Target, a bacterial four-helix bundle copper-binding protein: MIDMSSNNDCPHCCRECIDICTLCAQAVARNSRNLAAICALCADICDWCAEQCGAHDHEHCRKCAEACRACAESCREMAA

Starting antibody Fv: VH: QVQLTESGPGLVAPSQSLSITCTVSGFLLMVYDIHWVRQPPGKGLEWLVVIKQLGRKDYNSALKSRLSISKDNSKSQVFLKMNSLQTDDTAMYYCARNSPMDYWGQGTTLTVSS VL: DIELTQSPATLSVTPGDSVSLSCRASQSVGYLLHWYQQKSHESPRLLIKYADTLVSGIPSRFSGSGSGTDFTLSINSVETEDFGMYFCQQELGIPPTFGGGTKLEIK

Predicted complex (target, then binder):
């Protein structure tokens, strides 16, 4: 379990991005009538998280930012 | 193909307002943020404002009192208004998609002159 | 506002030369630094995102490096279509700001 006590710990916001991405994928699978709204929220959260993680010079923060950006891109494609 | 097209008045007198529309196609406006950026002739780029996927907005604080932005997702349009124009607002105005801005419109020229 | 300082202001080269363009930020921006090309009478075109990630469709002769405050755009073997202006842009602060640009011109 990752320690969440750090004020600048990007693993916390990356976890939020993963959670919303999971919801977006599930909405696609069930053909949700709310798919576009869910994917818009997912893209927004993951873009925000990528900015938080990308502000740091650390390699693990950079990896998290890359994952968040990939998810946001996927969400935009699934909403279309 | 992704396309953004700016449409504006071209020439405006000082103290009047600018209204420009960015019309987009090839992507769902609801899931992207849209930025406005301007470029005075022969000069660099100045970021103005963004409207985000869910309608949240961030403004260049130097211009915030004069700017407003809105969008209509169903029409694929973003609307920029700038009040109290002066001659130094003369520039090319661009709308651009995403962060970082991966697609840009061709721009529309605004000249503020008596 | 976060200030970006680009150098040199102008770089005169012959096609086939390799070049490096510098962008320095007034405070750390992490990896939130992007590079754009703007040719005469055209809109900016995104080349490199997040310091070193090449955008799809951009030739592999372009590359980026750096983090924090010190960033470099490199062009390996400049081609005639590469002449124009190059801008860096940071995405950490509001407003996002652009550097003053480097003009790459034919010698």
């Amino acid at each position: 379990m990752i320690d969440m006590s750090s004020n600048n710990d990007c693993p916390h916001c990356c976890r939020e991005c993963i959670d919303i991405c999971t919801l977006c994928a599930q909405a696609v699978a069930r053909n949700s009538r709310n798919l576009a709204a869910i994917c818009a929220l997912c893209a927004d959260i993951c873009d925000w998280c990528a900015e938080q993680c990308g502000a740091h010079d650390h390699e693990h923060c950079r990896k998290c930012a890359e994952a968040c950006r990939a998810c946001a891109e996927s969400c935009r494609e699934m909403a279309a | 193909q992704v396309q953004l097209t700016e449409s504006g008045p071209g020439l405006v007198a000082p103290s009047q307002s600018l209204s420009i529309t960015c019309t987009v196609s090839g992507f769902l406006l609801m899931v992207y943020d849209i930025h406005w950026v301007r470029q005075p002739p022969g000069k660099g780029l100045e970021w103005l404002v963004v409207i985000k996927q869910l309608g949240r907005k961030d403004y260049n604080s130097a211009l915030k009192s004069r700017l407003s932005i809105s969008k209509d997702n169903s029409k694929s349009q973003v609307f920029l208004k700038m009040n109290s124009l002066q001659t130094d607002d003369t520039a090319m105005y661009y709308c651009a998609r995403n962060s970082p801005m991966d697609y840009w419109g061709q721009g529309t020229t605004l000249t503020v002159s008596s | 506002d976060i200030e970006l300082t680009q150098s040199p202001a102008t770089l005169s080269v012959t096609p086939g030369d390799s070049v490096s363009l510098s962008c320095r930020a007034s405070q750390s921006v992490g990896y939130l630094l992007h590079w754009y090309q703007q040719k005469s009478h055209e809109s900016p075109r995104l080349l490199i995102k997040y310091a070193d990630t090449l955008v799809s469709g951009i030739p592999s002769r372009f590359s980026g490096s750096g983090s924090g405050t010190d960033f470099t755009l490199s062009i390996n073997s400049v081609e005639t279509e590469d002449f124009g202006m190059y801008f860096c842009q940071q995405e950490l602060g509001i407003p996002p700001t652009f550097g003053g640009g480097t003009k790459l011109e034919i010698k």

The site lies mostly on helices, combining a nonpolar patch (Ala36, Ala40, Leu41), an acidic stretch (Asp44, Asp47, Glu51) and Arg62, Arg69 and Arg76. Antibody residues carry the prefix VH or VL and are numbered sequentially along each chain; unprefixed residues are the target's. All structures and binding outcomes here come from computation, and none has been measured.

Problem: Against the start, our first working design, how does a candidate fare with VH Leu28 to Ile, VL Leu32 to His, VL Tyr50 to Phe and VL Asp52 to Val?

Solution: Predicted affinity decreases. VL Val52 cannot keep the aspartate's salt bridge to Arg62, and VL His32 holds Gly54 but loses Glu51 and Ala55. VL Phe50 stays against Arg69, and VH Ile28 reaches Ala80 as well as Ala79. The broken bridge is a plausible cost, though not isolated.

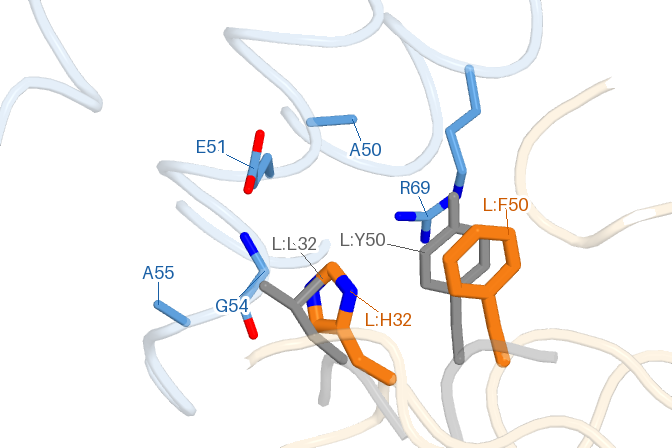
VL Leu32 to His and VL Tyr50 to Phe near Glu51, Gly54, Ala55 and Arg69, with old side chains gray, new ones orange and target residues blue. Only one of the repeated predictions is pictured each time, with dashes for its possible hydrogen bonds; the text counts only contacts that most of the models share.

Problem: What does VH Gln53 to Asp do?

Solution: Predicted affinity is essentially unchanged. The hydrogen bond to Asp47 goes, and a negative charge now sits beside Asp44. Both sound costly, so the contacts do not readily explain this tolerance.

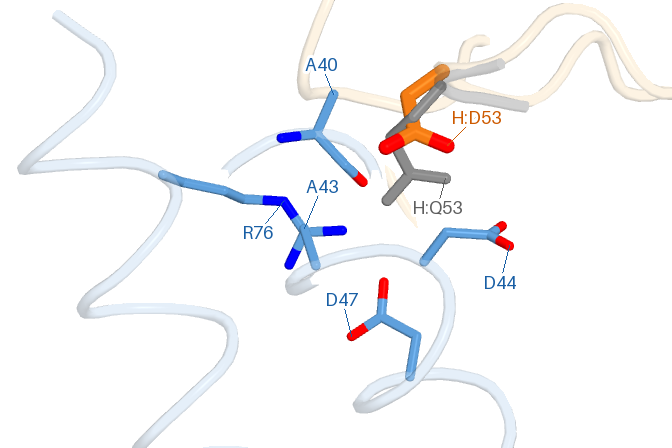
VH Gln53 to Asp near Asp44 and Asp47.

Problem: What about VL Gly30 to Met?

Solution: The prediction stays level. Glycine only grazes the target, whereas methionine lies against Ala55, His56 and Asp57, and VH Lys52 gains a salt bridge to Glu51. But VL Tyr31 loses its backbone hydrogen bond to Gly54 and VL Leu32 loses packing, so the changes may cancel.

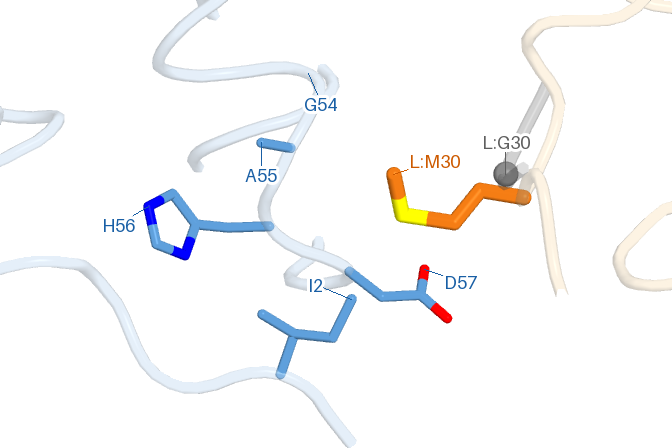
VL Gly30 to Met by Ala55, His56 and Asp57, with the old binder overlaid on the new pose.

Problem: How does VH Val31 to Asp fare with VL Leu32 to Arg?

Solution: The predicted loss is large. No reliable binding pose emerges. The valine packs against Ala40 and Arg76, and a charge there may be expensive to shield from water, though the arginine could also be responsible.

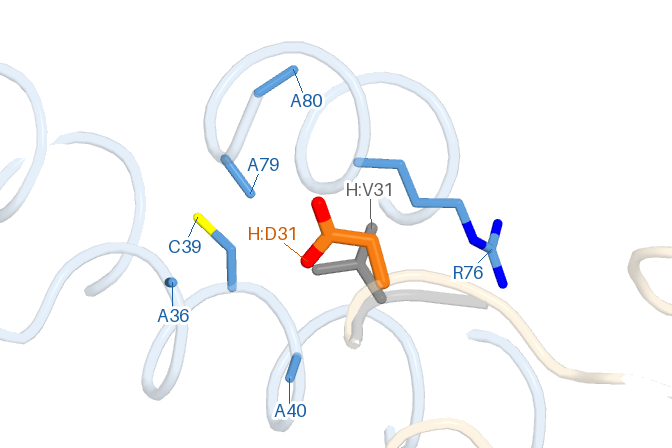
VH Val31 to Asp near Ala40 and Arg76, overlaid on the earlier design's pose.

Problem: What follows from VH Leu28 to Phe, VH Tyr32 to Ser, VL Tyr31 to Thr and VL Tyr50 to Arg?

Solution: Predicted affinity decreases. The antibody shifts, with VL Thr31 hydrogen-bonding to Glu66 and VL Arg50 pairing with Glu73. VH Phe28 only brushes Ala79, and VH Ser32 and VH Val31 both lose Arg76. New polar contacts apparently fail to replace the tyrosines' broad packing against arginines.

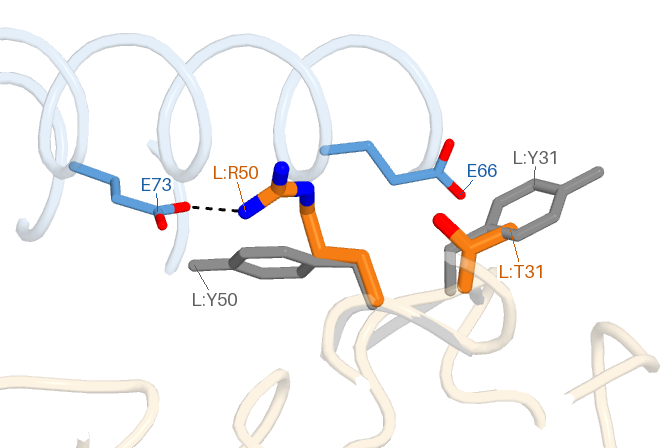
VL Tyr31 to Thr and VL Tyr50 to Arg by Glu66 and Glu73, with the old binder overlaid on the new pose.

Problem: What happens with VH Val31 to Ala and VL Leu32 to Asn?

Solution: This candidate brings a predicted loss. VH Ala31 keeps the backbone hydrogen bond to Arg76 but no longer covers Ala40, while VL Asn32 merely skims Glu51, Gly54 and Ala55. Reduced packing is the likely cost, though neither mutation is tested alone.

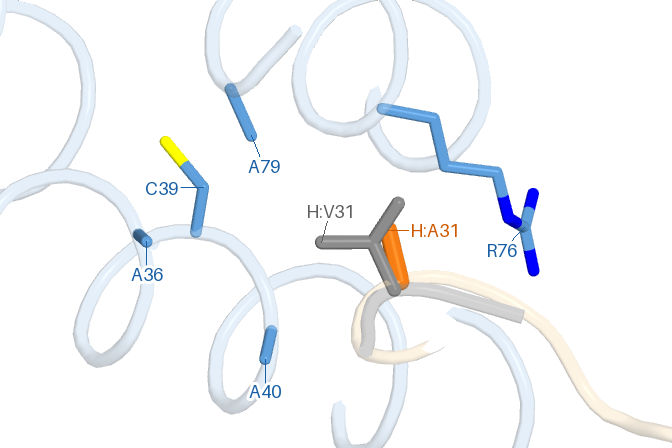
VH Val31 to Ala near Ala40 and Arg76.

Problem: And VL Gly30 to Val?

Solution: Predicted affinity increases, and this becomes the working design. Valine rests on Asp57, VH Lys52 bridges to Glu51, and VL Tyr31 and VL Tyr50 gain hydrogen bonds to Arg69. As with methionine, the Gly54 backbone bond and some VL Leu32 packing go. The Arg69 bonds may make the difference, perhaps because a compact, branched residue seats the loop differently.

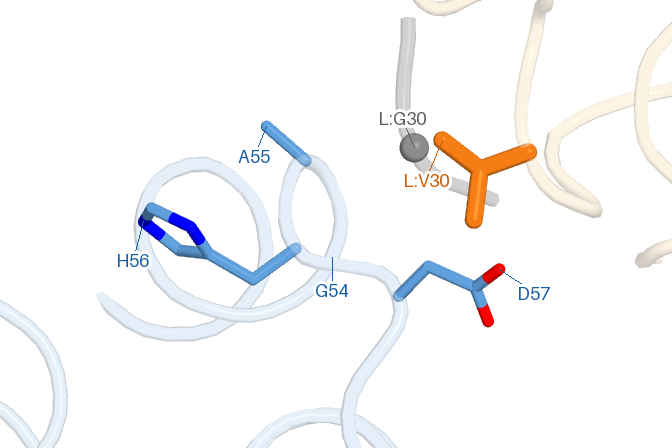
VL Gly30 to Val beside Ala55, His56 and Asp57.

Problem: What is the effect of VH Ile34 to Phe?

Solution: There is no appreciable predicted change. Neither residue makes lasting contact with the target. Nearby, VH Leu28 gains Ala36 while VH Met30 loses Ala37 and VH Val31 its bond to Arg76. The working design keeps isoleucine.

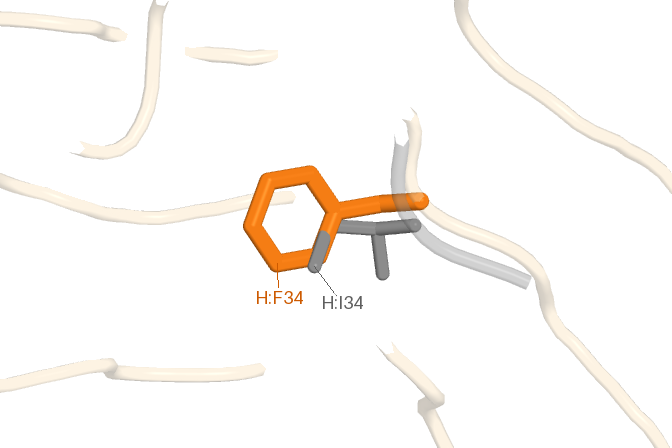
VH Ile34 to Phe, with no target residue close enough to draw.

Problem: How do VH Leu54 to Met, VH Arg56 to Ser, VL Tyr31 to Glu and VL Leu32 to Trp fare together?

Solution: Predicted affinity decreases sharply. With no trustworthy pose, only the old contacts guide us: VH Leu54 on Ala40, Leu41 and Asp44, VH Arg56 paired with Asp44, and VL Tyr31 on Arg62 and Arg69. Disturbing all these may be too much, and tryptophan may crowd Gly54 and Ala55.

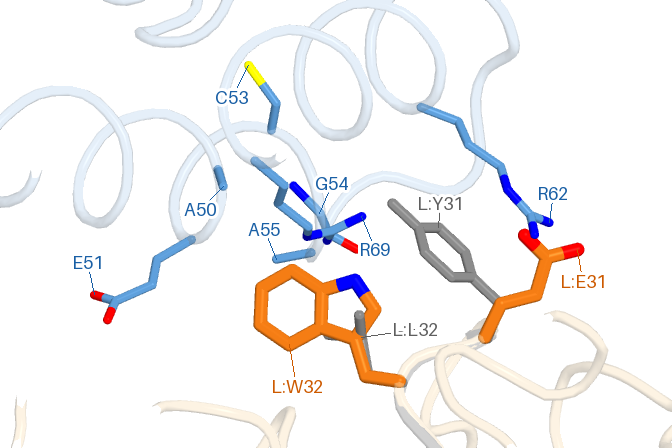
VL Leu32 to Trp and VL Tyr31 to Glu near Gly54, Ala55, Arg62 and Arg69, overlaid on the earlier design's pose.

Problem: What comes of VH Val31 to Ile, VH Leu54 to His, VH Asn98 to Arg and VL Leu32 to Phe?

Solution: A large predicted loss follows. The placement is too uncertain to give new contacts. Histidine brings polarity toward Ala40 and Leu41, and the arginine replaces a residue at the edge of Arg76, so it might be repelled.

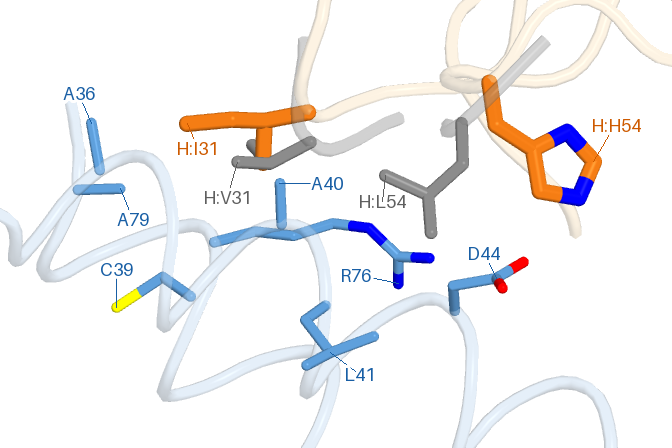
VH Val31 to Ile and VH Leu54 to His near Ala40, Leu41, Asp44 and Arg76.

Problem: What about VH Leu54 to Phe with VL Asp52 to Pro?

Solution: Here too the predicted loss is large. No dependable pose is found. Proline removes the charge that pairs with Arg62 and constrains the backbone, while phenylalanine may fit the leucine's patch poorly. Each replacement of VH Leu54 so far accompanies a large loss, but always with other mutations.

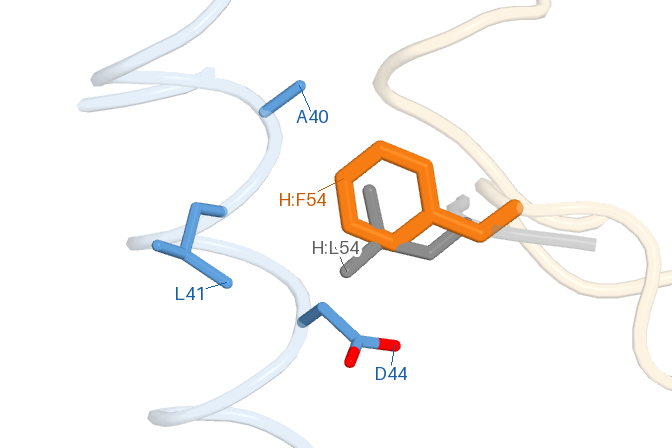
VH Leu54 to Phe by Ala40, Leu41 and Asp44.

Problem: How does a candidate do with VH Leu28 to Phe, VH Val31 to Ile, VH Tyr32 to Phe and VL Tyr50 to Phe?

Solution: Predicted affinity decreases. Packing survives at each mutated position, and VH Phe28 adds Ala80. The evident casualty is the hydrogen bond from VL Tyr50 to Arg69, suggesting that its hydroxyl is useful.

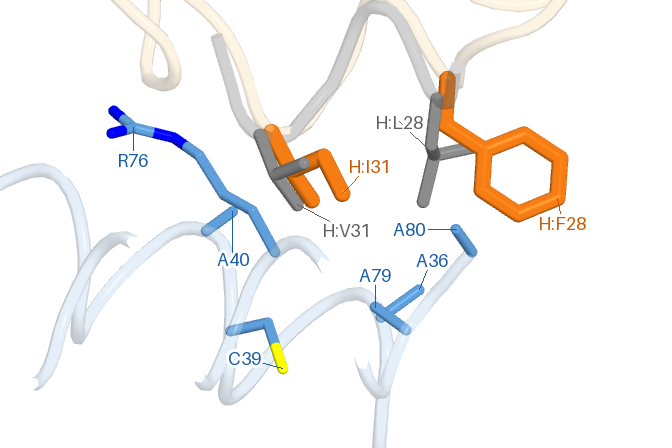
VH Val31 to Ile and VH Leu28 to Phe near Ala40, Arg76, Ala79 and Ala80.

Problem: What results from VH Met30 to Ile, VH Asp33 to Arg, VH Asp58 to Tyr and VL Leu32 to Glu?

Solution: A predicted gain carries all four into the working design. VH Asp33 sits close to the like-charged Asp47, whereas arginine forms a salt bridge with Glu51. That reversal is an attractive explanation, though not isolated. VH Ile30 keeps Ala36 and Ala40, VL Glu32 touches Gly54, VH Tyr58 makes no lasting contact, and VL Glu91 gains a backbone hydrogen bond to Met1. The gain comes despite losing the VH Lys52 and VH Arg56 salt bridges and the bond from VL Tyr31 to Arg69.

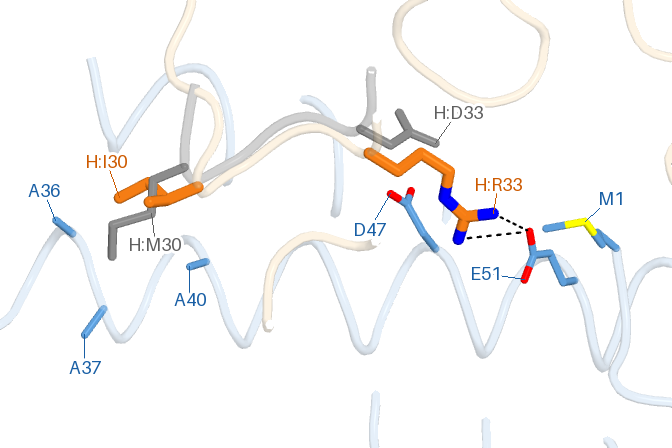
VH Met30 to Ile and VH Asp33 to Arg near Ala36, Ala40, Asp47 and Glu51.

Problem: What do VH Gln53 to Asn and VL Glu32 to Asn do?

Solution: Predicted affinity increases, and both join the working design. The shorter VH Asn53 trades Asp47 for a hydrogen bond to the Ala40 backbone, and VH Arg33 now pairs with both Asp47 and Glu51. VL Asn32 loses contact with the target, but removes a negative charge near the acidic stretch. Either mutation could help; VL Asn32 featured in an earlier loss, so context may matter.

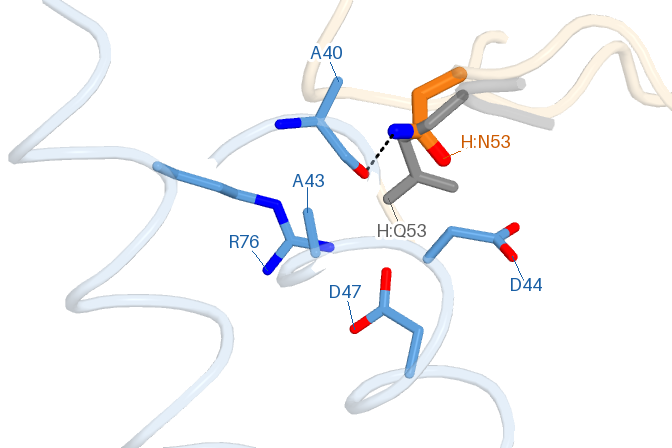
VH Gln53 to Asn near Ala40, Asp44 and Asp47.

Problem: What happens with VH Ile30 to Ala, VH Arg33 to Asp, VH Asn53 to Gln and VL Leu92 to Val?

Solution: Predicted affinity decreases steeply. VH Asp33 exchanges both salt bridges for a like charge beside Asp47, probably a major cost. VH Gln53 returns from Ala40 to Asp47, the smaller VH Ala30 and VL Val92 lose Ala36 and Ala55 respectively, and contacts with Met1 are lost.

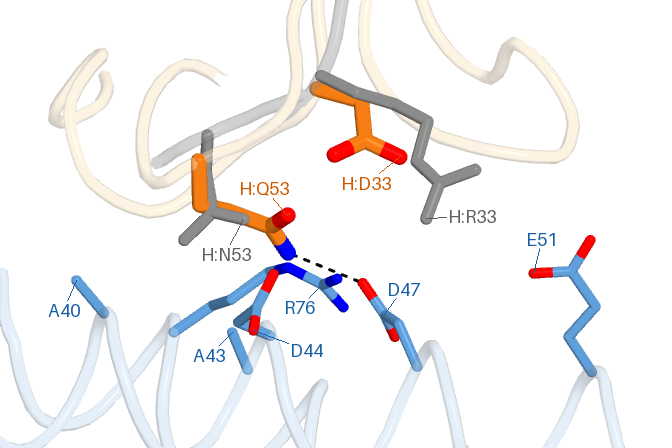
VH Asn53 to Gln and VH Arg33 to Asp near Ala40, Asp47 and Glu51.

The best design is the last working design: VH: QVQLTESGPGLVAPSQSLSITCTVSGFLLIVYRIHWVRQPPGKGLEWLVVIKNLGRKYYNSALKSRLSISKDNSKSQVFLKMNSLQTDDTAMYYCARNSPMDYWGQGTTLTVSS VL: DIELTQSPATLSVTPGDSVSLSCRASQSVVYNLHWYQQKSHESPRLLIKYADTLVSGIPSRFSGSGSGTDFTLSINSVETEDFGMYFCQQELGIPPTFGGGTKLEIK

It carries VH Ile30, VH Arg33, VH Asn53, VH Tyr58, VL Val30 and VL Asn32, with a large predicted gain over the start and a confidently modelled interface.

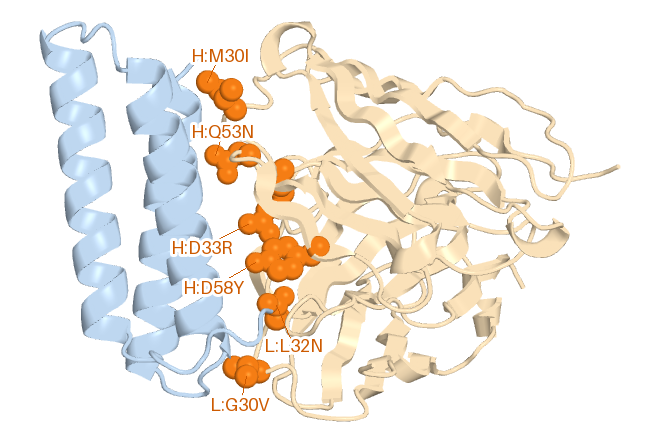
The final complex, target pale blue and binder pale orange, with side chains that differ from the start as orange spheres.

What does this target want? The predictions favor charges matched locally: VH Arg33 facing Asp47 and Glu51, and VL Asp52 facing Arg62. They favor aliphatic side chains at VH Leu28, VH Ile30, VH Val31 and VH Leu54 over Ala36, Ala40, Leu41 and Ala79, with a short amide at VH Asn53 reaching the Ala40 backbone. Tyrosines suit the arginines: VH Tyr32 on Arg76, VL Tyr31 on Arg62 and VL Tyr50 on Arg69. VL Val30, the only mutation with a predicted gain on its own, covers Ala55 and Asp57, while VL Glu91 and VL Ile94 hold the target's N-terminus.

On evidence mostly from combined mutations, the predictions argue against an acid at VH position 31 or 33, an aromatic residue or arginine at VL position 32, and replacing VH Leu54, VL Asp52 or the contacting tyrosines.